Engineer: An arginine in one of the target's loops stands out, met by both antibody chains. The target is a ubiquitin-like domain-containing protein from Emiliania huxleyi, and the binder is an Fv, numbered sequentially along each chain.

Target: MELCAVLAEPEEASAPVQIFVKTLQGQTITLDVSLDASVAAVYQALQDKQCLPACQLRLIFSSKEMNPARLTLTLRWYGVTRESTLHVLLRL

Starting design: VH: EVQLVESGAEVKKPGASVKVSCKASGYTFTDYAIHWVRQAPGQRLEWMGWIITGYSLLKYSQKFQDRVTITRDTSASTAYMELSSLRSEDTAIYYCARDIEETDPNGRKEALLGMAYWGQGTLVTVSS VL: QSALTQPASVSGSPGQSITISCTGTSSDIGYYDYVSWFQQHPGKAPKLMLYDVSKRPSGVSSRFSGSKSGNTASLTISGLQAEDEADYYCSSYAYDFSLVFGGGTKLTVL

Computed backbone of the complex, before any changes:
């Protein structure tokens, strides 16, 4: 059920890579994702791990907020590469 | 051609539930969110919620969150909105809508947030 | 979530320019630049005229333009024509990606 299981997803030929998500609590969550997946996939993985409902989260990379409603924009589009660190903020 | 086709008009009694369907065609259903918007006669548009159809991600309007359930069936390319505990003030036309597709000036595709494609609307009448 | 504030009505003569305002708070319209404008003729579904503040969908006349400053967005229609007579709604995403519509503006072309 976790994002690692998503490796069977029939989306892209791109192999999963490891990325990191750093929470406000100082935790680092490791995810295996395709860079050709939507940002929504990362929000889904965070929600599944029961960190918080996705609607309460802001994912930030390179000073850009990653919008889950922009489904056609990939992690690669945002400039995410292997071993990139994304940051989670809470929405106020 | 992107099309959203909604289910037919419904007449319901107070206290009942209604489930409106929105069948999508002409695009990859799981690539876009579906919004639900209603409009009572002579009234403004009200947003009810969105669902990101390729994932288990959704957002409900605070006004409706206790009574609305938005779901989808990806194998049927269909979104659903169910409103429970109906009251006379729920009499309205219920629309589904999809965001516009765009490519930014650098040639990259962007997720689209303008609701450009609308269903024909489903009239739900709640009468005693 | 309260509706964004729009004037109830505006009017203009053919050939004139008119502007419709849409005002909210820093937690909705002022938070992002995700403002859309919709035109609605009686008995029809809304039609998207602008999105992301000022972008026009393909097929929408360049007479329609948009801007935003602080918590207020504006739709400007130049070269007003009879077919522009309709209801106009703004919308914006709020900080939490909920969406809010304005109360609507009836445009009359005299």
């Amino acid at each position: 059920m976790e994002l690692c299981a998503v490796l069977a997803e029939p989306e892209e030929a791109s192999a999963p890579v490891q990325i990191f998500v750093k929470t406000l609590q100082g935790q680092t969550i490791t995810l295996d994702v395709s860079l050709d997946a939507s940002v929504a996939a990362v929000y889904q993985a965070l929600q599944d791990k029961q960190c918080l409902p996705a609607c309460q989260l802001r994912l930030i990379f390179s000073s850009k907020e990653m919008n889950p409603a922009r489904l056609t924009l990939t992690l690669r589009w945002y400039g995410v590469t292997r071993e990139s660190t994304l940051h989670v903020l809470l929405r106020l | 051609e992107v099309q959203l086709v909604e289910s037919g008009a419904e007449v319901k009694k107070p206290g009942a539930s209604v489930k409106v369907s929105c069948k999508a065609s002409g695009y990859t259903f799981t690539d876009y969110a579906i919004h639900w918007v209603r409009q009572a006669p002579g009234q403004r548009l009200e947003w009810m919620g969105w669902i990101i159809t390729g994932y288990s991600l959704l957002k409900y309007s605070q006004k409706f969150q206790d009574r609305v359930t938005i779901t989808r069936d990806t194998s049927a390319s269909t979104a659903y909105m169910e409103l429970s505990s109906l009251r006379s003030e729920d009499t309205a036309i219920y629309y589904c809508a999809r965001d516009i597709e765009e490519t930014d000036p650098n040639g990259r595709k962007e997720a689209l947030l303008g609701m450009a494609y609308w269903g024909q609307g489903t009239l739900v009448t709640v009468s005693s | 979530q309260s509706a964004l504030t729009q004037p109830a009505s505006v009017s203009g003569s053919p050939g004139q320019s008119i502007t419709i305002s849409c005002t909210g708070t820093s937690s909705d319209i002022g938070y992002y630049d995700y403002v859309s404008w919709f035109q609605q003729h009686p008995g029809k579904a809304p039609k998207l005229m602008l999105y992301d503040v000022s972008k026009r969908p393909s097929g929408v006349s360049s007479r329609f333009s948009g801007s935003k400053s602080g918590n207020t967005a504006s739709l400007t229609i130049s070269g007003l024509q009879a077919e522009d007579e309709a209801d106009y709604y703004c919308s914006s995403y709020a900080y939490d990606f909920s969406l809010v519509f304005g109360g609507g503006t009836k445009l009359t072309v005299l």

Analyst: That is target Arg70. All structures and binding outcomes here are computed, not measured.

Engineer: In the first trial, is predicted binding up, down or flat after heavy-chain I52M/light-chain Y95W?

Analyst: Down. In the parent, our running best, heavy-chain Ile52 rests against target Pro68 and Leu71, while light-chain Tyr95 holds target Arg91 by packing and a backbone hydrogen bond. The variant has no reliable pose, and either substitution could be responsible.

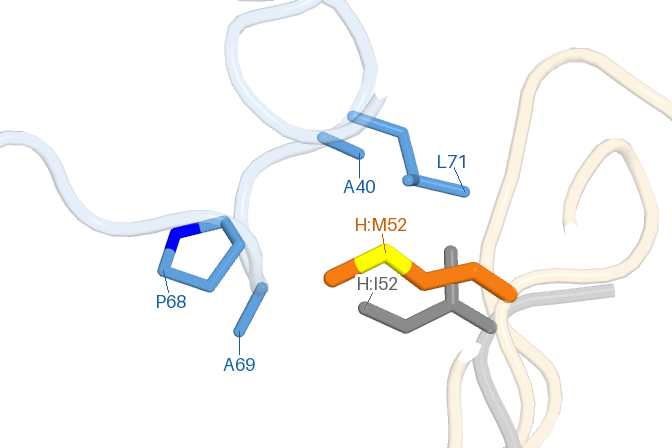
Heavy-chain I52M near target Pro68 and Leu71, with the old side chain gray, the new orange and target residues blue. Throughout, dashed lines are the polar contacts of just the one model drawn; the text goes by what most predictions agree on, which may be fewer bonds.

Engineer: How does heavy-chain Y55P compare with the parent?

Analyst: It is predicted to bind more weakly. Tyr55, in CDR-H2, covers target Ser38, Ala40, Ala41 and Gln44. The new placement is uncertain, but proline probably cannot cover that surface and may bend the loop.

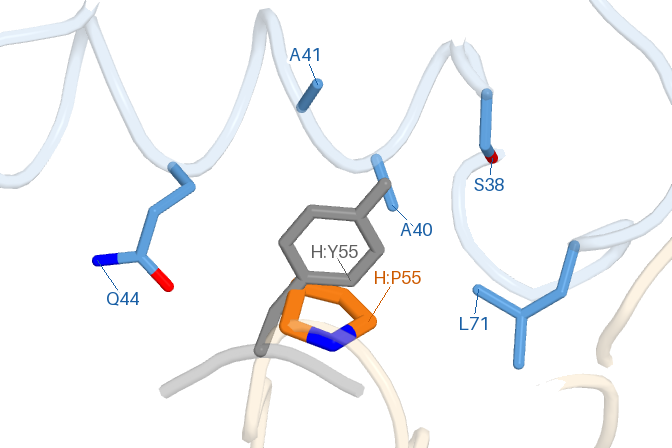
Heavy-chain Y55P overlaid on the parent's pose, near target Ser38, Ala40, Ala41 and Gln44.

Engineer: Does heavy-chain I52Y weaken or strengthen binding?

Analyst: It weakens predicted binding, leaving no dependable pose. An aromatic ring may be too bulky where isoleucine meets target Pro68 and Leu71.

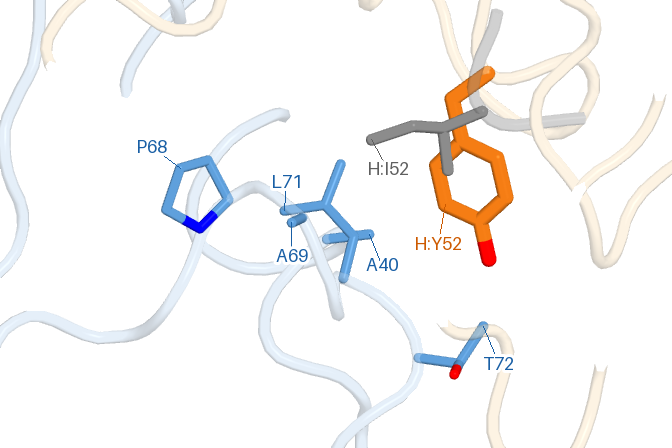
Heavy-chain I52Y near target Pro68 and Leu71.

Engineer: Would light-chain Y31F help or hurt?

Analyst: It is expected to hurt, and the docking becomes doubtful. Tyr31, in CDR-L1, only grazes target Arg58. The lost hydroxyl may matter, but so faint a contact explains little.

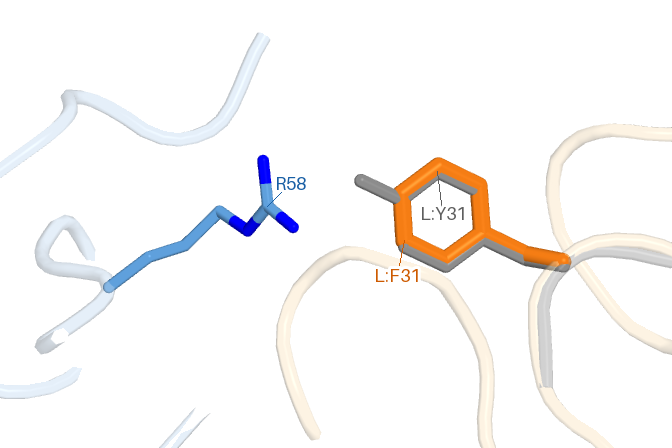
Light-chain Y31F overlaid on the parent's pose, near target Arg58.

Engineer: Up, down or flat after heavy-chain L57T?

Analyst: Down in the prediction, with an unsettled pose. Leu57 lies against Ala40, Tyr43 and Gln44 on a target helix. Threonine, shorter and more polar, probably fills that space poorly.

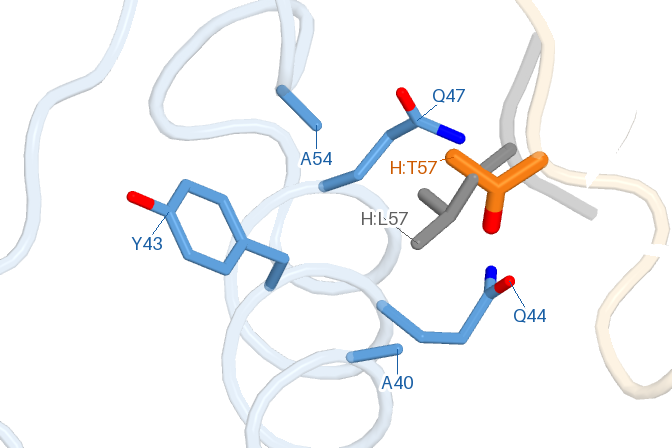
Heavy-chain L57T overlaid on the parent's pose, near target Ala40, Tyr43 and Gln44.

Engineer: Describe heavy-chain L112P with light-chain Y32F/D52T against the parent.

Analyst: Modelled binding is weaker, without a trustworthy pose. Heavy-chain Leu112 and light-chain Asp52 only brush target Ala69 and Arg70, respectively. Light-chain Tyr32 hydrogen-bonds to target Glu65, which phenylalanine's side chain cannot do, though that is only one suspect.

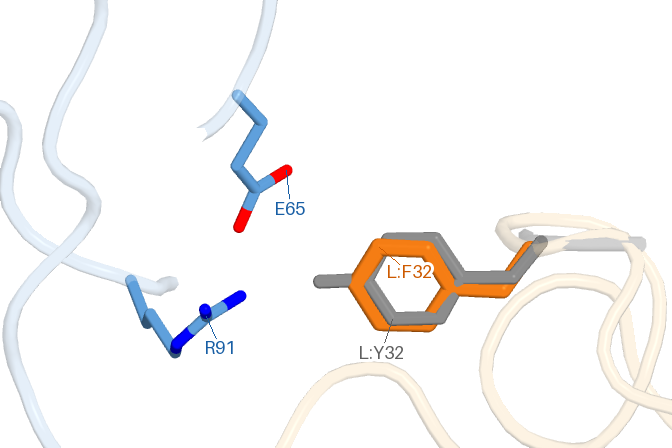
Light-chain Y32F overlaid on the parent's pose, near target Glu65 and Arg91.

Engineer: Does heavy-chain L57V weaken or strengthen binding?

Analyst: It weakens it in the model, again with uncertain placement. Valine is nonpolar yet fares like threonine, suggesting that the target helix needs leucine's reach or shape.

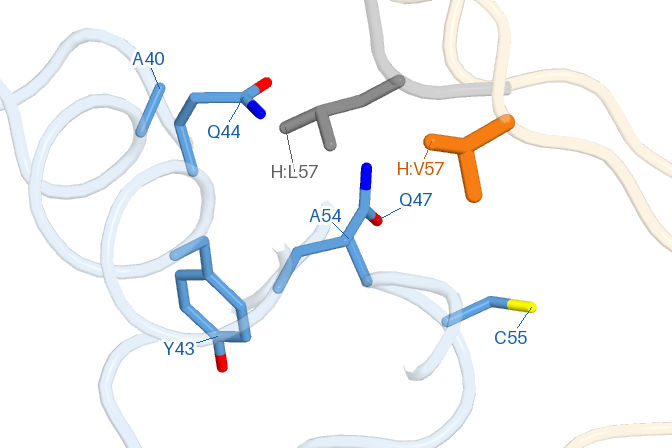
Heavy-chain L57V near target Ala40, Tyr43 and Gln44.

Engineer: Would heavy-chain K59T/light-chain Y95W help or hurt?

Analyst: The prediction is that it hurts, and no clear pose emerges. Heavy-chain Lys59 leans on target Cys55, which threonine may not reach. Light-chain Trp95 has now appeared in two setbacks, but never alone.

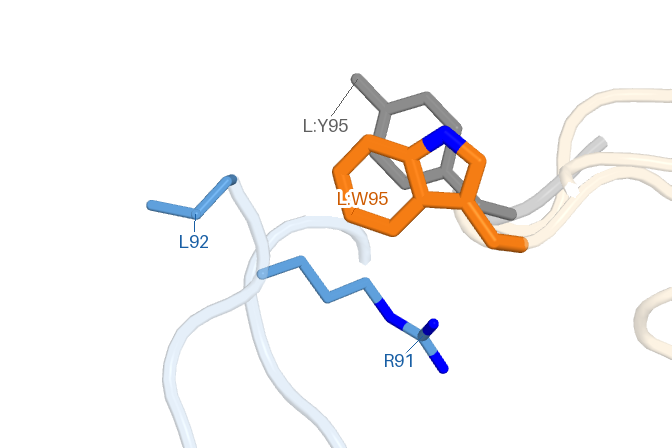
Light-chain Y95W near target Arg91 and Leu92.

Engineer: Up, down or flat after heavy-chain L113P with light-chain Y34D/F97W?

Analyst: Sharply up, as predicted, so this becomes the parent. In CDR-L3, Phe97 contacts target Pro68 and Arg91; the larger Trp97 adds Tyr43, Ala54, Cys55 and Leu71, apparently filling a largely hydrophobic hollow. Light-chain Asp34 keeps tyrosine's hydrogen bond to target Asn67 and forms a salt bridge with Arg70, while heavy-chain Glu110 loses its own. Heavy-chain Pro113 retains leucine's contacts with target Ala69 and Arg70. The three substitutions share the credit.

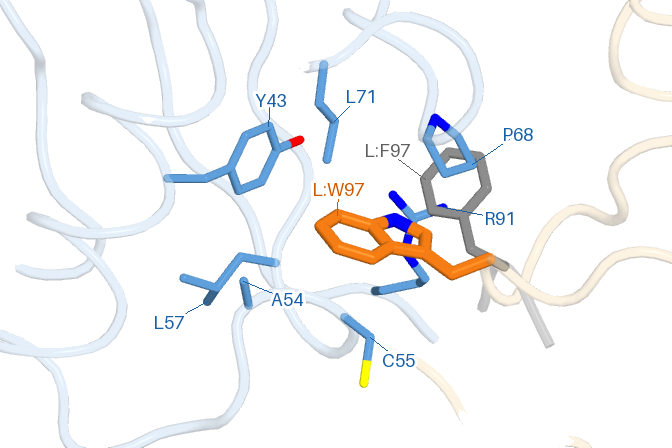
Light-chain F97W among target Tyr43, Ala54, Cys55, Pro68, Leu71 and Arg91.

Engineer: How does light-chain Y32E/Y95I compare with this parent?

Analyst: It is expected to bind less tightly. Tyr32 hydrogen-bonds to target Glu65 and Arg91; glutamate instead puts a negative charge beside Glu65, probably repelling it. Ile95 keeps the backbone bond to Arg91 but loses tyrosine's contacts with target Arg58 and Leu92.

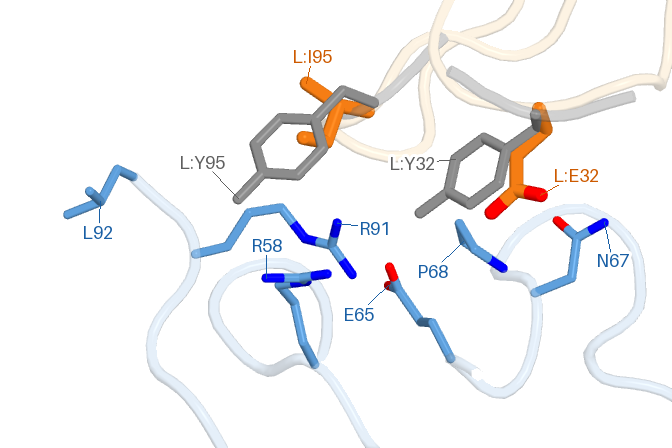
Light-chain Y32E/Y95I near target Arg58, Glu65, Arg91 and Leu92.

Engineer: Does heavy-chain S56T/light-chain W97F weaken or strengthen binding?

Analyst: It greatly weakens predicted binding. Heavy-chain Ser56 makes backbone hydrogen bonds to target Gln44 and Gln47; threonine bonds only to Gln44. Light-chain Phe97 gives up target Ala54, Cys55 and Leu71. An underfilled hollow is a plausible cause, though not an isolated one.

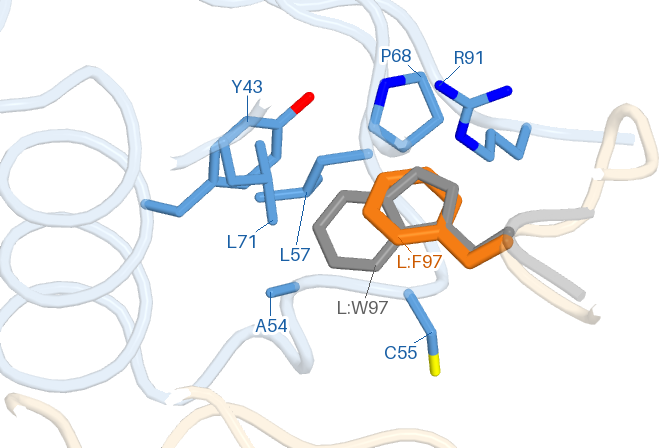
Light-chain W97F near target Tyr43, Ala54, Cys55 and Leu71.

Engineer: Would heavy-chain E102T/T103E help or hurt?

Analyst: It helps in the model, and both substitutions carry forward. Neither CDR-H3 position touches the target steadily, before or after, so contacts do not explain the gain.

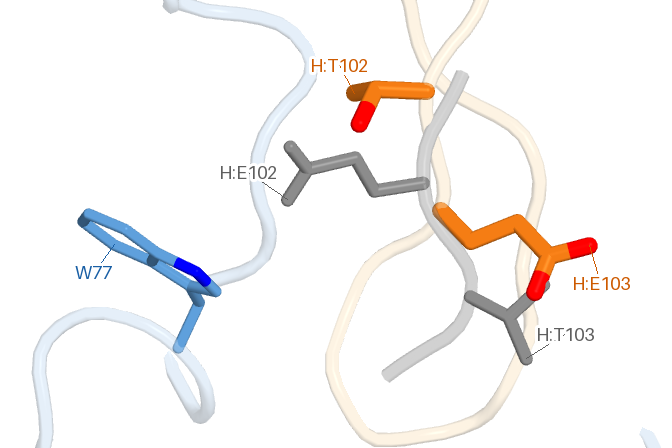
Heavy-chain E102T/T103E, shown with target Trp77.

Engineer: Up, down or flat after heavy-chain Y55W/L57P with light-chain Y95F?

Analyst: Far down in the prediction, with no credible pose. Heavy-chain Tyr55 hydrogen-bonds to target Ser38, and light-chain Tyr95 to the backbone of target Leu92; both lose their hydroxyls. Proline also replaces the leucine against target Ala40 and Tyr43. Any of these could contribute.

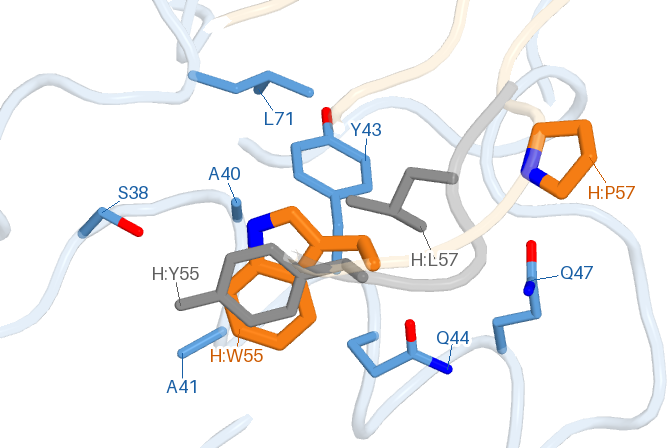
Heavy-chain Y55W/L57P overlaid on the parent's pose, near target Ser38, Ala40 and Tyr43.

Engineer: Describe heavy-chain S56T/T102E/L112G against the parent.

Analyst: Computed binding is weaker. Thr56 keeps both backbone bonds and adds another hydrogen bond to target Gln44, and Glu102 gains a salt bridge to target Arg70. However, Gly112 loses leucine's packing on Arg70, light-chain Asp34 loses its bridge, and light-chain Lys55 brings positive charge close. Those costs seem to outweigh the new bonds.

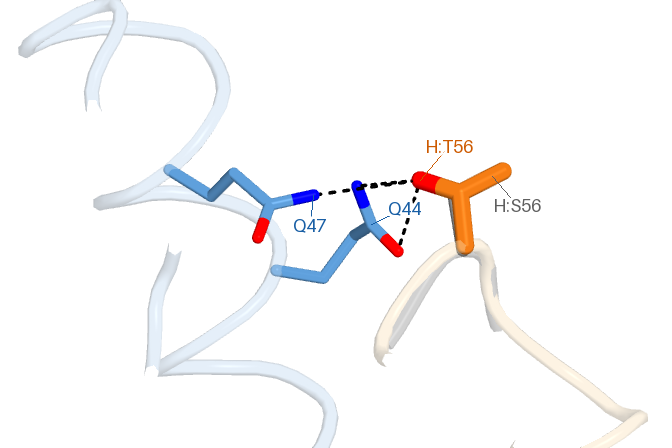
Heavy-chain S56T near target Gln44 and Gln47.

Engineer: Does heavy-chain A111T/light-chain Y93L weaken or strengthen binding?

Analyst: It is predicted to weaken it. Heavy-chain Thr111, like alanine, only skims the target loop around Thr72. Light-chain Tyr93 packs against target Pro68 and Ala69, whereas leucine hardly reaches the loop, and light-chain Tyr32 loses Pro68 too. Heavy-chain Glu110 regains its salt bridge, which apparently does not compensate.

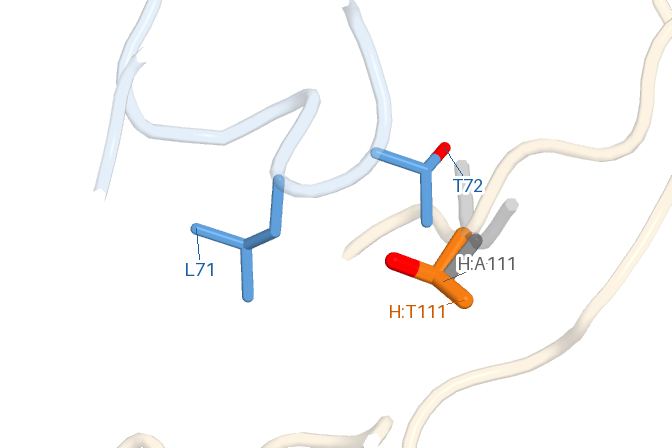
Heavy-chain A111T near target Leu71 and Thr72.

Engineer: Would heavy-chain L58M/A111S with light-chain Y95R help or hurt?

Analyst: It hurts badly in the model. Heavy-chain position 58 has no steady target contact either way, and Ser111 remains peripheral. Light-chain Arg95 keeps the bond to target Leu92 but abandons Arg91, perhaps through charge repulsion. Light-chain Asp34 also loses its bonds to target Asn67 and Arg70.

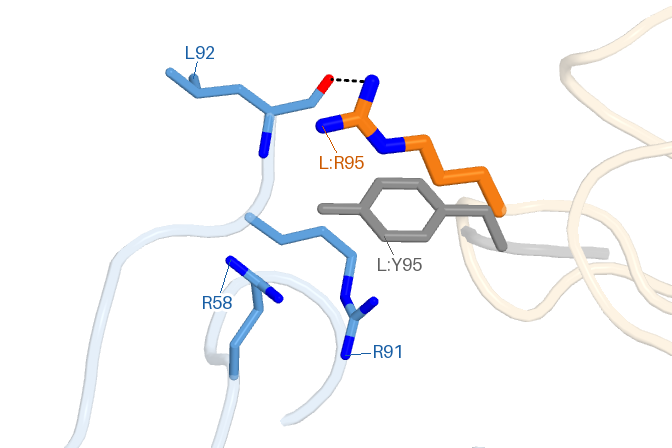
Light-chain Y95R near target Arg58, Arg91 and Leu92.

Engineer: Up, down or flat after heavy-chain P105G/L112Y with light-chain W97L?

Analyst: Predicted binding is steeply down. Heavy-chain position 105 makes no steady contact, and Tyr112 adds a hydrogen bond to target Arg70. Light-chain Leu97, however, retains only target Pro68 and Arg91. Both trials that shrink this tryptophan fall heavily, suggesting its size matters, although each includes other substitutions.

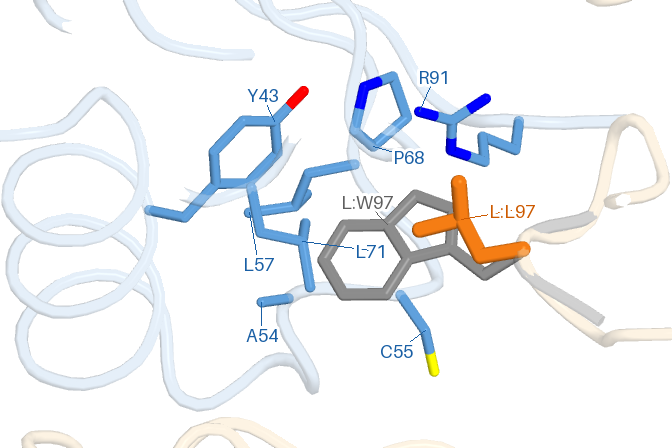
Light-chain W97L near target Tyr43, Pro68, Leu71 and Arg91.

Engineer: How does heavy-chain I52L compare with the parent?

Analyst: It is predicted to bind more tightly and is kept. Leucine holds onto target Leu71 but drops isoleucine's contact with Ala40. Heavy-chain Asp104 now meets target Trp77, and heavy-chain Glu110 bridges to Arg70, while light-chain Asp34 releases Asn67 and Arg70. The different branching may let the loops resettle; local contacts alone do not explain the gain.

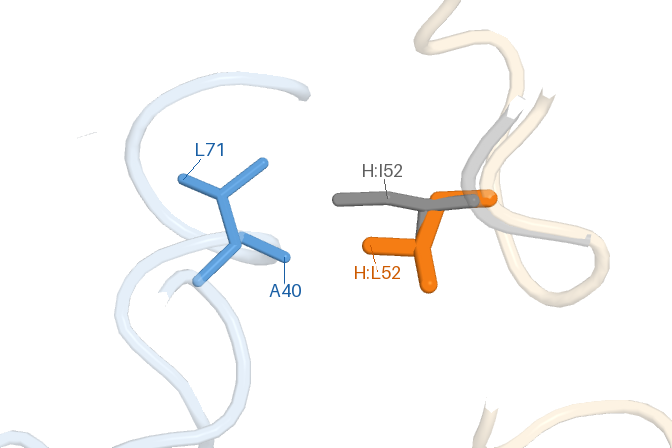
Heavy-chain I52L near target Ala40 and Leu71.

Engineer: Which design is best overall?

Analyst: That last one, with heavy-chain I52L/E102T/T103E/L113P and light-chain Y34D/F97W. Its modelled interface is confident, and its predicted binding is far better than the starting design's.

Final design: VH: EVQLVESGAEVKKPGASVKVSCKASGYTFTDYAIHWVRQAPGQRLEWMGWILTGYSLLKYSQKFQDRVTITRDTSASTAYMELSSLRSEDTAIYYCARDIETEDPNGRKEALPGMAYWGQGTLVTVSS VL: QSALTQPASVSGSPGQSITISCTGTSSDIGYYDDVSWFQQHPGKAPKLMLYDVSKRPSGVSSRFSGSKSGNTASLTISGLQAEDEADYYCSSYAYDWSLVFGGGTKLTVL

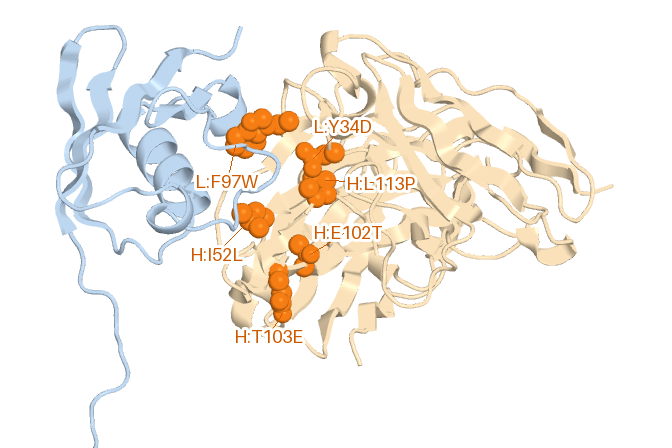
The final complex, with the target pale blue, the binder pale orange and side chains that differ from the start as orange spheres.

Engineer: What does this target want from a binder?

Analyst: The predictions favor tryptophan at light-chain 97, spanning target Tyr43, Ala54, Cys55, Pro68, Leu71 and Arg91. They favor light-chain tyrosines at 31, 32, 93 and 95, offering rings and hydrogen bonds around target Arg58, Glu65, Pro68 and Arg91. On the heavy chain, they favor leucine at 52 against target Leu71, with Tyr55, Ser56 and Leu57 along the target helix. Target Arg70 takes acidic partners, finally heavy-chain Glu110 and light-chain Asp52, though an added salt bridge guarantees nothing.

The predictions argue against tyrosine at heavy-chain 52, proline at 55, short side chains at 57 and phenylalanine at light-chain 31. Less certainly, since these come from combined substitutions, they argue against shrinking light-chain Trp97 or placing like charges beside target Glu65 and Arg91.